Mutating an antibody Fv against a Ruminococcus acyl carrier protein

The target is an acyl carrier protein from Ruminococcus: MFEIMKKVLEEEYGITDIAPDMNIRRDLGLSSFDLMNLICIVEERFGIELDEEQYRHLTTVGEMCDMVGALAEKQGI

The starting antibody Fv, numbered sequentially along each chain, is: VH: EVQLEQSGAELMKPGASVKISCKATGYTFTLPYVEWIKQRPGHSLEWIGEIDLLIGDAYYNEKVKGKVTFTADASSNTAYMQLSSLTSEDSAVYYCARFGNKGDYWGQGTTLTVSS VL: DIELTQSPATLSVTPGDSVSLSCRASQSIGKKLHWYQQKSHESPRLLIKYSSTLMSGIPSRFSGSGSGTDFTLSINSVETEDFGVYFCQQSDGLSPTFGGGTKLDIK

Backbone model:
Amino acid sequence: MFEIMKKVLEEEYGITDIAPDMNIRRDLGLSSFDLMNLICIVEERFGIELDEEQYRHLTTVGEMCDMVGALAEKQGI
Amino acid sequence: EVQLEQSGAELMKPGASVKISCKATGYTFTLPYVEWIKQRPGHSLEWIGEIDLLIGDAYYNEKVKGKVTFTADASSNTAYMQLSSLTSEDSAVYYCARFGNKGDYWGQGTTLTVSS
Amino acid sequence: DIELTQSPATLSVTPGDSVSLSCRASQSIGKKLHWYQQKSHESPRLLIKYSSTLMSGIPSRFSGSGSGTDFTLSINSVETEDFGVYFCQQSDGLSPTFGGGTKLDIK
Repeated sequence: MFEIMKKVLEEEYGITDIAPDMNIRRDLGLSSFDLMNLICIVEERFGIELDEEQYRHLTTVGEMCDMVGALAEKQGI
Repeated sequence: EVQLEQSGAELMKPGASVKISCKATGYTFTLPYVEWIKQRPGHSLEWIGEIDLLIGDAYYNEKVKGKVTFTADASSNTAYMQLSSLTSEDSAVYYCARFGNKGDYWGQGTTLTVSS
Repeated sequence: DIELTQSPATLSVTPGDSVSLSCRASQSIGKKLHWYQQKSHESPRLLIKYSSTLMSGIPSRFSGSGSGTDFTLSINSVETEDFGVYFCQQSDGLSPTFGGGTKLDIK
């Protein structure tokens, strides 16, 4: 999941050199609107619907990847 | 469901400061960010910035640098926006809002009138 | 900042008409364009996120399309509760910006 998310962040936001411990807001500069966009992109690519509770306290790239990966496995992707 | 309740209308004089509150209730699993949005009569919506309600990190539109300060009280689920050095250009309805994947939630708006 | 230009400024129709509202961005923003409705004396409401994804609870007569710079909100068979102002909003730039709005009025 992390490698896929790296490619999405590079493609959509031009962000490179991404590490799992990077803070989404402070290190990547992604707003809450950017998070909404990323959720839409992930839902489109995996054909899933994310539960808002799953990303309630997303602060790092690693946390976001873990949430998406777990949801994709739960839905058989 | 999430509900956002804003403090009441304010009538202020130029040069004063005002603090507008936004209390979230019914919230258990939405994103922690509170957005602040300005709407002047006859104008579109303007994004002022956002604050993480849980940890207090604030992010501002560059155009409001020095005008606006966001604070938050995580224990009461309340966000605050302080406007300083008020002018007539600050007269507007101010909304707080929260955006989630399944829905958006808006306060009722706080009308600020700055009049000499 | 990314400028959004909405047209027309006002659109007068009768219930049952089908309409299209335009939003043009000053630069390509991919699909990072969202549509809001604001009725008189009410807070805005998000209708469509990410160009074409209909929000839960929004009637299916609403649809969105477009990518890059040109975006469209369509309302099939306008109902009386649809009258109000419609805003587009982009989320690609450093700060979100909104279009000037299209007022949907009864003819």

Nothing here has been measured: every structure and every effect on binding is a computed prediction.

Candidate 1 makes the heavy-chain mutation F29W and is predicted to bind about as tightly as the starting design, which remains the template, the best design so far. In CDR-H1, the phenylalanine rests against target E53, and the larger tryptophan reaches E52 as well. Elsewhere, light-chain K32 loses its salt bridge to target E12, which may offset the gain.

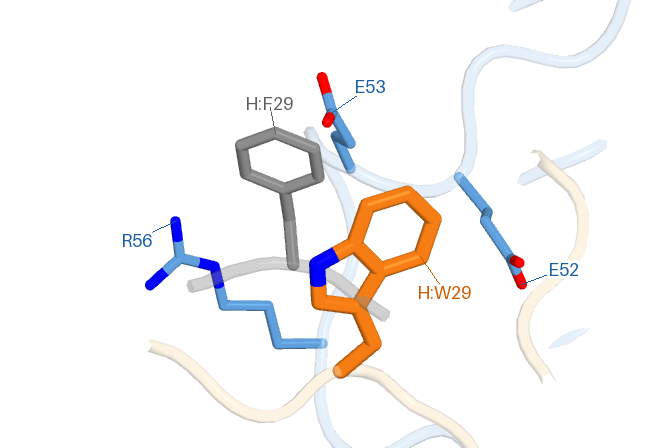
Heavy-chain F29W beside target E52, E53 and R56, with the old side chain in gray, the new one in orange and target residues in blue. In every panel, a dashed line is a polar contact in that particular model; some don't hold up in repeat predictions, and the text doesn't count them.

Candidate 2 combines heavy-chain T30D and N101Y with light-chain K32Q, and is predicted to bind more weakly. Heavy-chain T30 only grazes the target, but N101, in CDR-H3, lies against target I39 and Y55 and hydrogen-bonds to E43 and the L50 backbone. Light-chain K32 pairs with target E12 through a charge that glutamine lacks. The variant cannot be placed reliably on the target, so its new contacts are unknown, and no single mutation can be blamed.

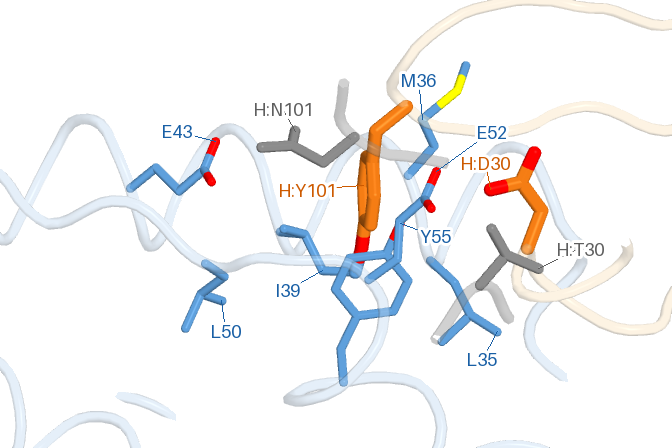
Heavy-chain N101Y and T30D, with target residues including I39, E43, L50 and Y55.

With heavy-chain F29V, L31K and L54Y, candidate 3 is predicted to bind far more weakly. The original side chains meet target E53, Y55 and H57, respectively. Shrinking one and putting a charge on another may spoil that nonpolar packing, but the modelled complex is too uncertain to show it.

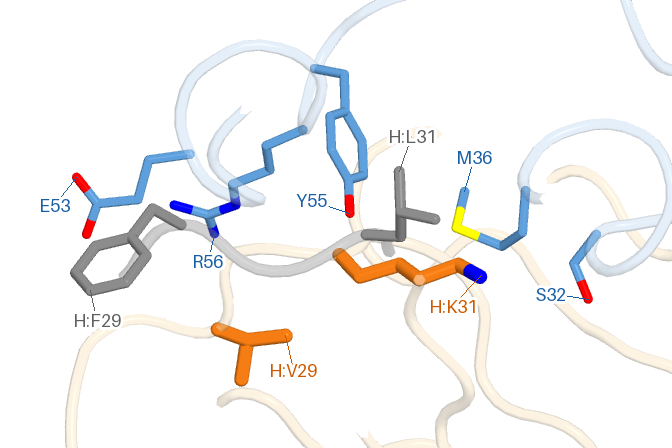
Heavy-chain L31K and F29V, with target S32, M36, E53, Y55 and R56.

Candidate 4 carries heavy-chain L31M, N101S and K102W, and its predicted binding is weaker. Serine may be too short to keep the hydrogen bonds of N101, while tryptophan removes a positive charge at the edge of the target's acidic E49, D51 and E52. Methionine also alters a contact with target Y55. These are inferences from the template, since the variant has no dependable placement.

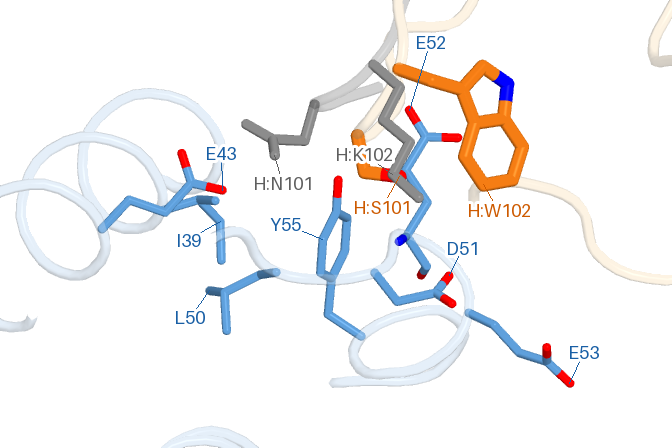
Heavy-chain N101S and K102W laid onto the template's pose, with target residues including E43, D51, E52 and Y55.

Heavy-chain L54V, candidate 5, leaves predicted binding about the same and is not kept. This CDR-H2 leucine touches target H57, whereas the shorter valine makes no lasting contact. Heavy-chain N101 also slips off target I39. Neither contact seems essential here.

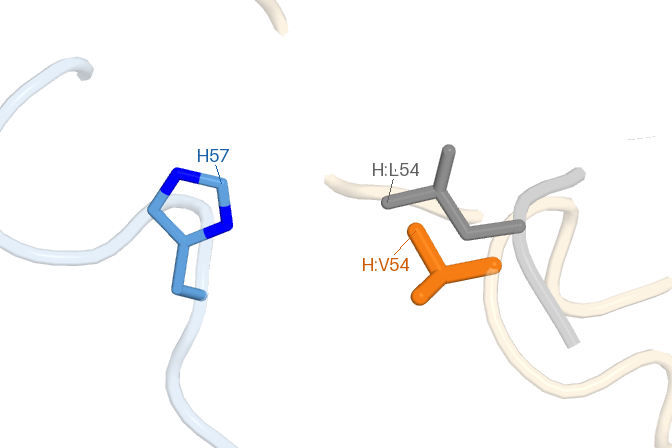
Heavy-chain L54V beside target H57.

Candidate 6 brings together heavy-chain F29L, E35Q and L54F, with little change in predicted binding. Leucine 29 meets target E52 instead of E53, and phenylalanine 54 only brushes target H57. Glutamine 35 keeps the glutamate's hydrogen bond to target S32 and its contact with F33, which suggests that this position needs a polar group more than a charge. Light-chain K31 and K32 lose their salt bridges, and the template stands.

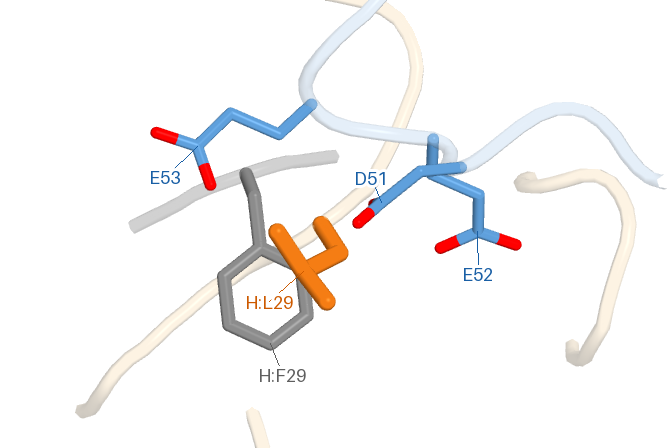
Heavy-chain F29L near target D51, E52 and E53, with the template laid onto the new pose.

Candidate 7, heavy-chain F29H, is predicted to bind much as the template does and is set aside. In place of the contact with target E53, the histidine residue hydrogen-bonds to the target's L50 backbone and, through its own backbone, to Y55. The antibody shifts, bringing heavy-chain L31 onto target M36 and I39 but breaking the salt bridge from heavy-chain D57 to target R26. Gains and losses appear to cancel.

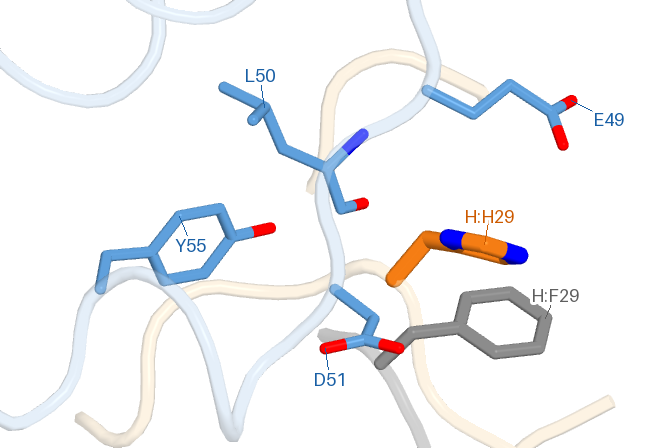
Heavy-chain F29H near target E49, L50, D51 and Y55, with the template laid onto the new pose.

Heavy-chain L54I and Y105D join light-chain Y50A in candidate 8, which is predicted to bind more weakly. Light-chain Y50, in CDR-L2, covers target C40, I41 and E44, a surface too broad for alanine. The new aspartate may also be repelled by nearby target E52. Either could matter, but the variant's position on the target is unresolved.

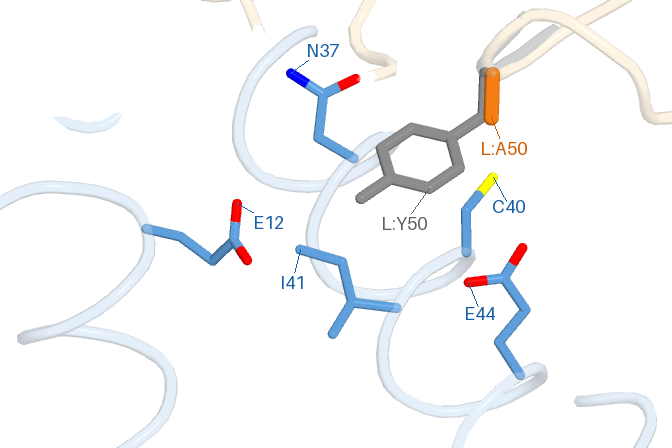
Light-chain Y50A laid onto the template's pose, with target E12, N37, C40, I41 and E44.

In candidate 9, heavy-chain Y59V makes no appreciable difference to predicted binding and is dropped. The CDR-H2 tyrosine leans on target R25, a contact that valine does not sustain. Heavy-chain N101 also loses its hydrogen bond to target E43. The contacts do not explain why these losses cost so little.

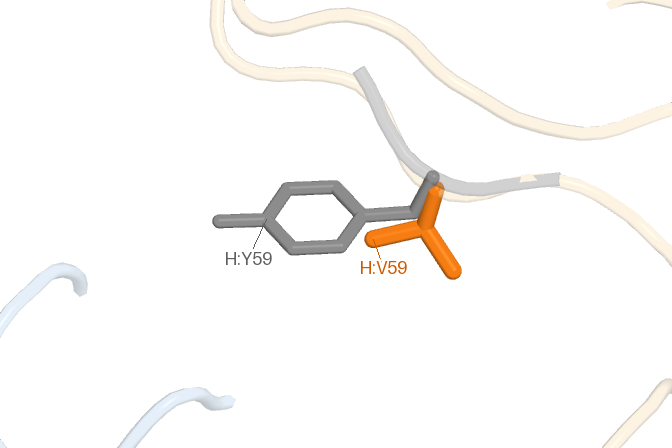
Heavy-chain Y59V, with the template laid onto the new pose and no target residue near enough to draw.

Candidate 10, heavy-chain Y27W, is predicted to bind more tightly and becomes the template. The CDR-H1 tyrosine only skims target R56, and the tryptophan has no steady contact at all, so the effect is probably indirect, perhaps through the shape of the loop. Heavy-chain T30 gains a hydrogen bond to the target's Y55 backbone, and heavy-chain P32 and D52 both engage target H57. Light-chain K32 and H34 give up some contacts in the process.

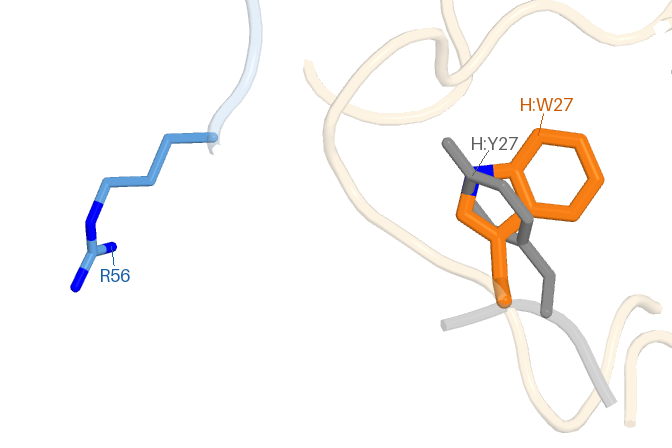
Heavy-chain Y27W beside target R56.

Candidate 11 adds heavy-chain P32E and G103H and light-chain S91T. Predicted binding is tighter, and all three are carried forward. Glutamate 32 gives up the proline's contact with target H57 and sits loosely near target R25 and R56. Position 103 has no steady partner before or after. In CDR-L3, threonine retains a hydroxyl and, like serine, touches target F33 and hydrogen-bonds to N37. The antibody shifts, so that heavy-chain R98 pairs with target E52 and heavy-chain N101 engages target Y55, while heavy-chain T30 loses contacts. The gain may come from this rearrangement, but it cannot be assigned to one mutation.

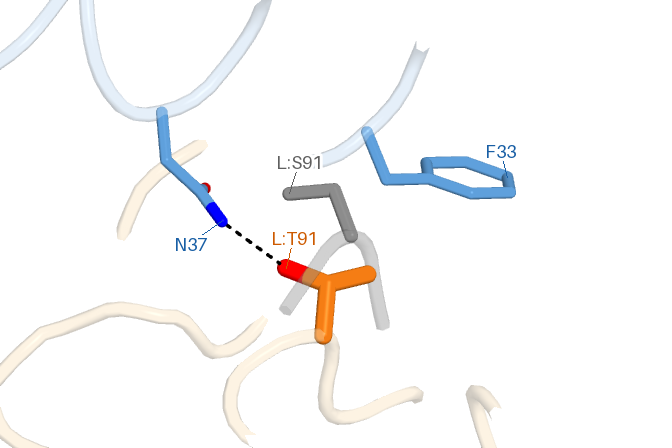
Light-chain S91T beside target F33 and N37.

Heavy-chain F29D gives candidate 12, predicted to bind far more weakly. In the current template the phenylalanine lies against target R56. Aspartate could in principle pair with that arginine, but here it hardly reaches it, and light-chain Y50 also leaves target E44. The likely problem is that packing is lost with no salt bridge in return.

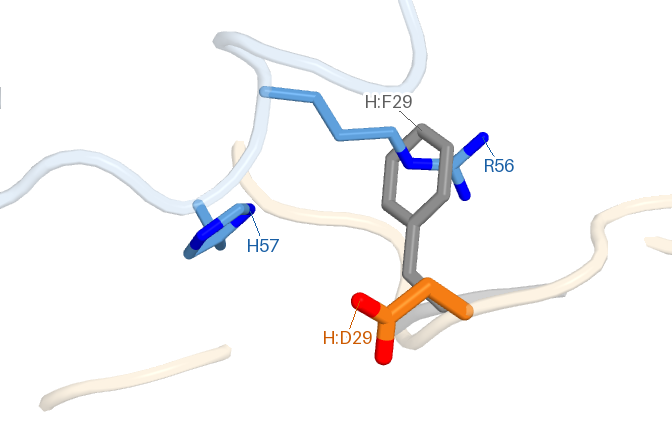
Heavy-chain F29D near target R56 and H57, with the template laid onto the new pose.

Candidate 13 has heavy-chain F29Y with light-chain K49R and Y50D, and the prediction is weaker binding. Tyrosine 29 preserves the contact with target R56. At framework position 49, arginine trades packing against target M36 and C40 for a salt bridge to E43. Aspartate 50 keeps only target C40, losing N37, I41 and E44, and brings negative charge toward an acidic stretch of helix. The lost coverage seems to outweigh the new salt bridges, including one from heavy-chain E32 to target R56.

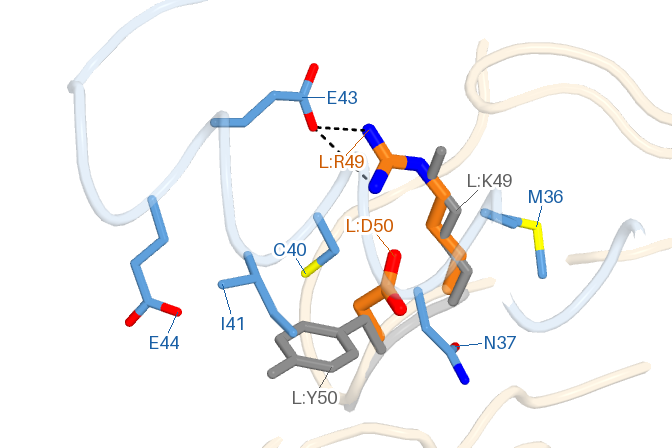
Light-chain Y50D and K49R, with target M36, N37, C40, I41, E43 and E44.

Candidate 14, heavy-chain F29L alone, is predicted to bind more weakly. Leucine fails to hold target R56, perhaps because a flat ring suits the arginine better than a branched side chain does. The same mutation is tolerated within candidate 6, but there it has different companions and finds target E52 to rest on.

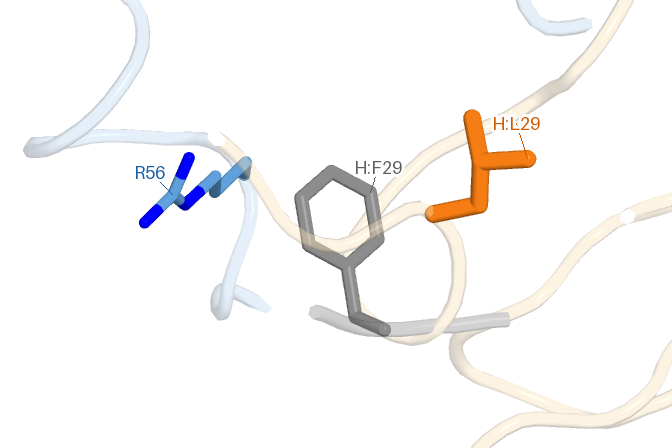
Heavy-chain F29L beside target R56.

Light-chain T91R, in candidate 15, weakens predicted binding. Arginine still touches target F33 but loses the hydrogen bonds to N37, suggesting that a small hydroxyl-bearing residue fits this spot better. In addition, light-chain H34 leaves target M36, and heavy-chain R98 comes close to the like charge of target R56.

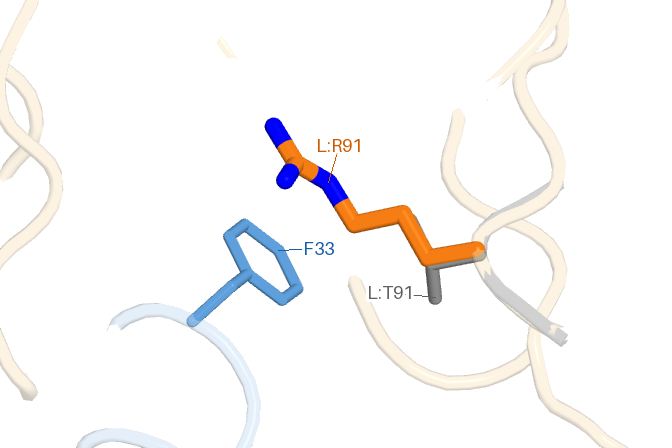
Light-chain T91R beside target F33, with the template laid onto the new pose.

Candidate 16 introduces heavy-chain N101R and is predicted to bind far more weakly. Arginine keeps the hydrogen bond to the target's L50 backbone and the packing against Y55, and adds contact with C40 and a salt bridge to E43. A backbone hydrogen bond to target Y55 disappears, as does the contact of light-chain Y50 with target E44. These changes do not explain so large a drop, a reminder that a new salt bridge is no guarantee of improvement.

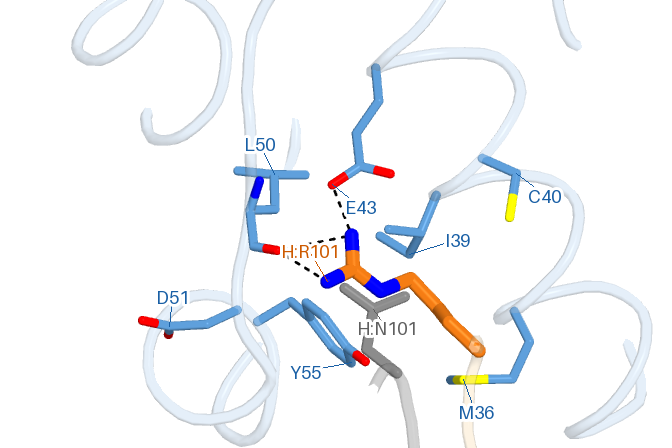
Heavy-chain N101R, with target residues including C40, E43, L50 and Y55.

Candidate 17 combines heavy-chain F29D, G100Y and N101Y. It is predicted to bind far more tightly and becomes the template. Where glycine hardly met the target, tyrosine 100 lies against target Y55. Tyrosine 101 spreads across target I39, E43, L50 and Y55 and hydrogen-bonds to E43 and the L50 backbone, its ring and hydroxyl suiting a patch that is part nonpolar and part polar. Aspartate 29 now both touches target R56 and forms a salt bridge with it. Heavy-chain E32 and D52 gain salt bridges to target R25 and R26, respectively, although heavy-chain R98 loses its own to target E52.

Recall that F29D alone is strongly unfavorable, and that N101Y belongs to the unsuccessful candidate 2. One reading is that the paired tyrosines seat the antibody so that the aspartate can reach its partner. G100Y is never tested alone, however, so the credit belongs to the combination.

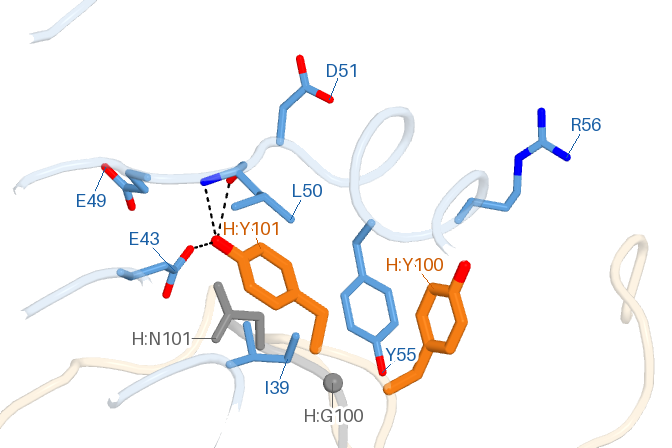
Heavy-chain N101Y and G100Y, with target residues including I39, E43, L50, Y55 and R56.

Candidate 18 applies heavy-chain L54V to this template, and predicted binding is essentially unchanged. Leucine only grazes target R26, while valine makes firmer contact without apparent benefit, so the mutation is not kept. As in candidate 5, the position seems indifferent to this swap.

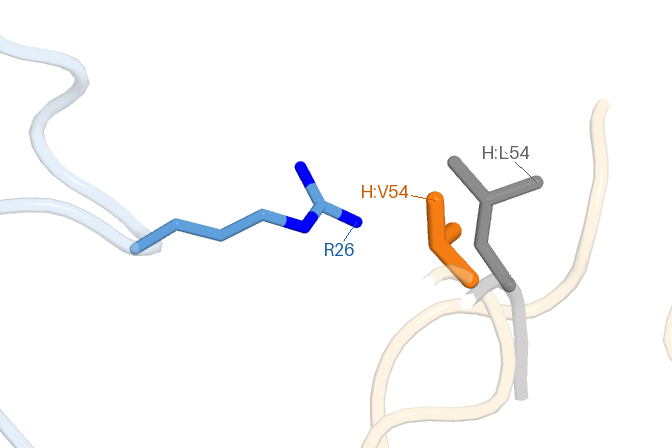
Heavy-chain L54V beside target R26.

The best design overall is candidate 17, predicted to bind far more tightly than the starting Fv, with a confidently modelled interface. It carries heavy-chain Y27W, F29D, P32E, G100Y, N101Y and G103H, together with light-chain S91T.

Its sequence is: VH: EVQLEQSGAELMKPGASVKISCKATGWTDTLEYVEWIKQRPGHSLEWIGEIDLLIGDAYYNEKVKGKVTFTADASSNTAYMQLSSLTSEDSAVYYCARFYYKHDYWGQGTTLTVSS VL: DIELTQSPATLSVTPGDSVSLSCRASQSIGKKLHWYQQKSHESPRLLIKYSSTLMSGIPSRFSGSGSGTDFTLSINSVETEDFGVYFCQQTDGLSPTFGGGTKLDIK

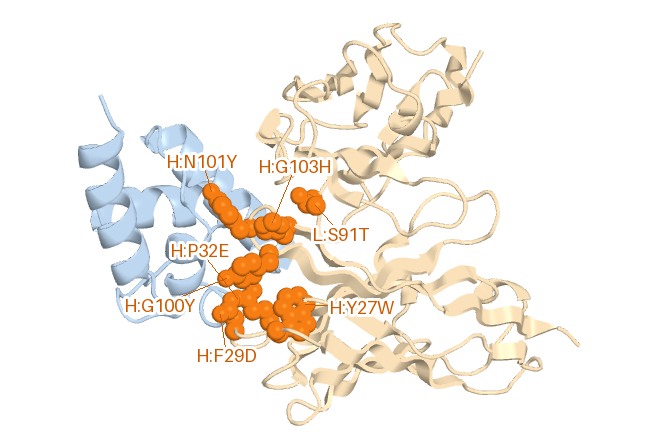
The whole final complex, with the target in pale blue, the antibody in pale orange and side chains that differ from the start as orange spheres.

Against this target, the predictions favor aromatic packing supported by well-placed charges. Tyrosines at heavy-chain 100 and 101 cover the patch formed by target I39, E43, L50 and Y55. Acidic residues at heavy-chain 29, 32 and 52 meet target R56, R25 and R26, while lysines at heavy-chain 102 and light-chain 31 meet target E49 and E44. Tryptophan is favored at heavy-chain 27, apparently for an indirect reason.

The favored design also preserves a core present from the start. Target F33 is surrounded by heavy-chain E35 and F99 and light-chain Q89, T91 and P96, and target S32 takes hydrogen bonds from heavy-chain E35 and E50. Light-chain 91 suits serine or threonine, which can bond to target N37, and light-chain K49 and Y50 cover the target helix around M36, C40 and I41.

The predictions argue against arginine at heavy-chain 101 or light-chain 91 and, on evidence from combined mutations only, against a small or acidic residue at light-chain 50. Valine at heavy-chain 54 or 59 makes little difference. Heavy-chain 29 depends on context: once it faces target R56, giving up its ring is favored only in the combination with both CDR-H3 tyrosines, where aspartate forms the salt bridge.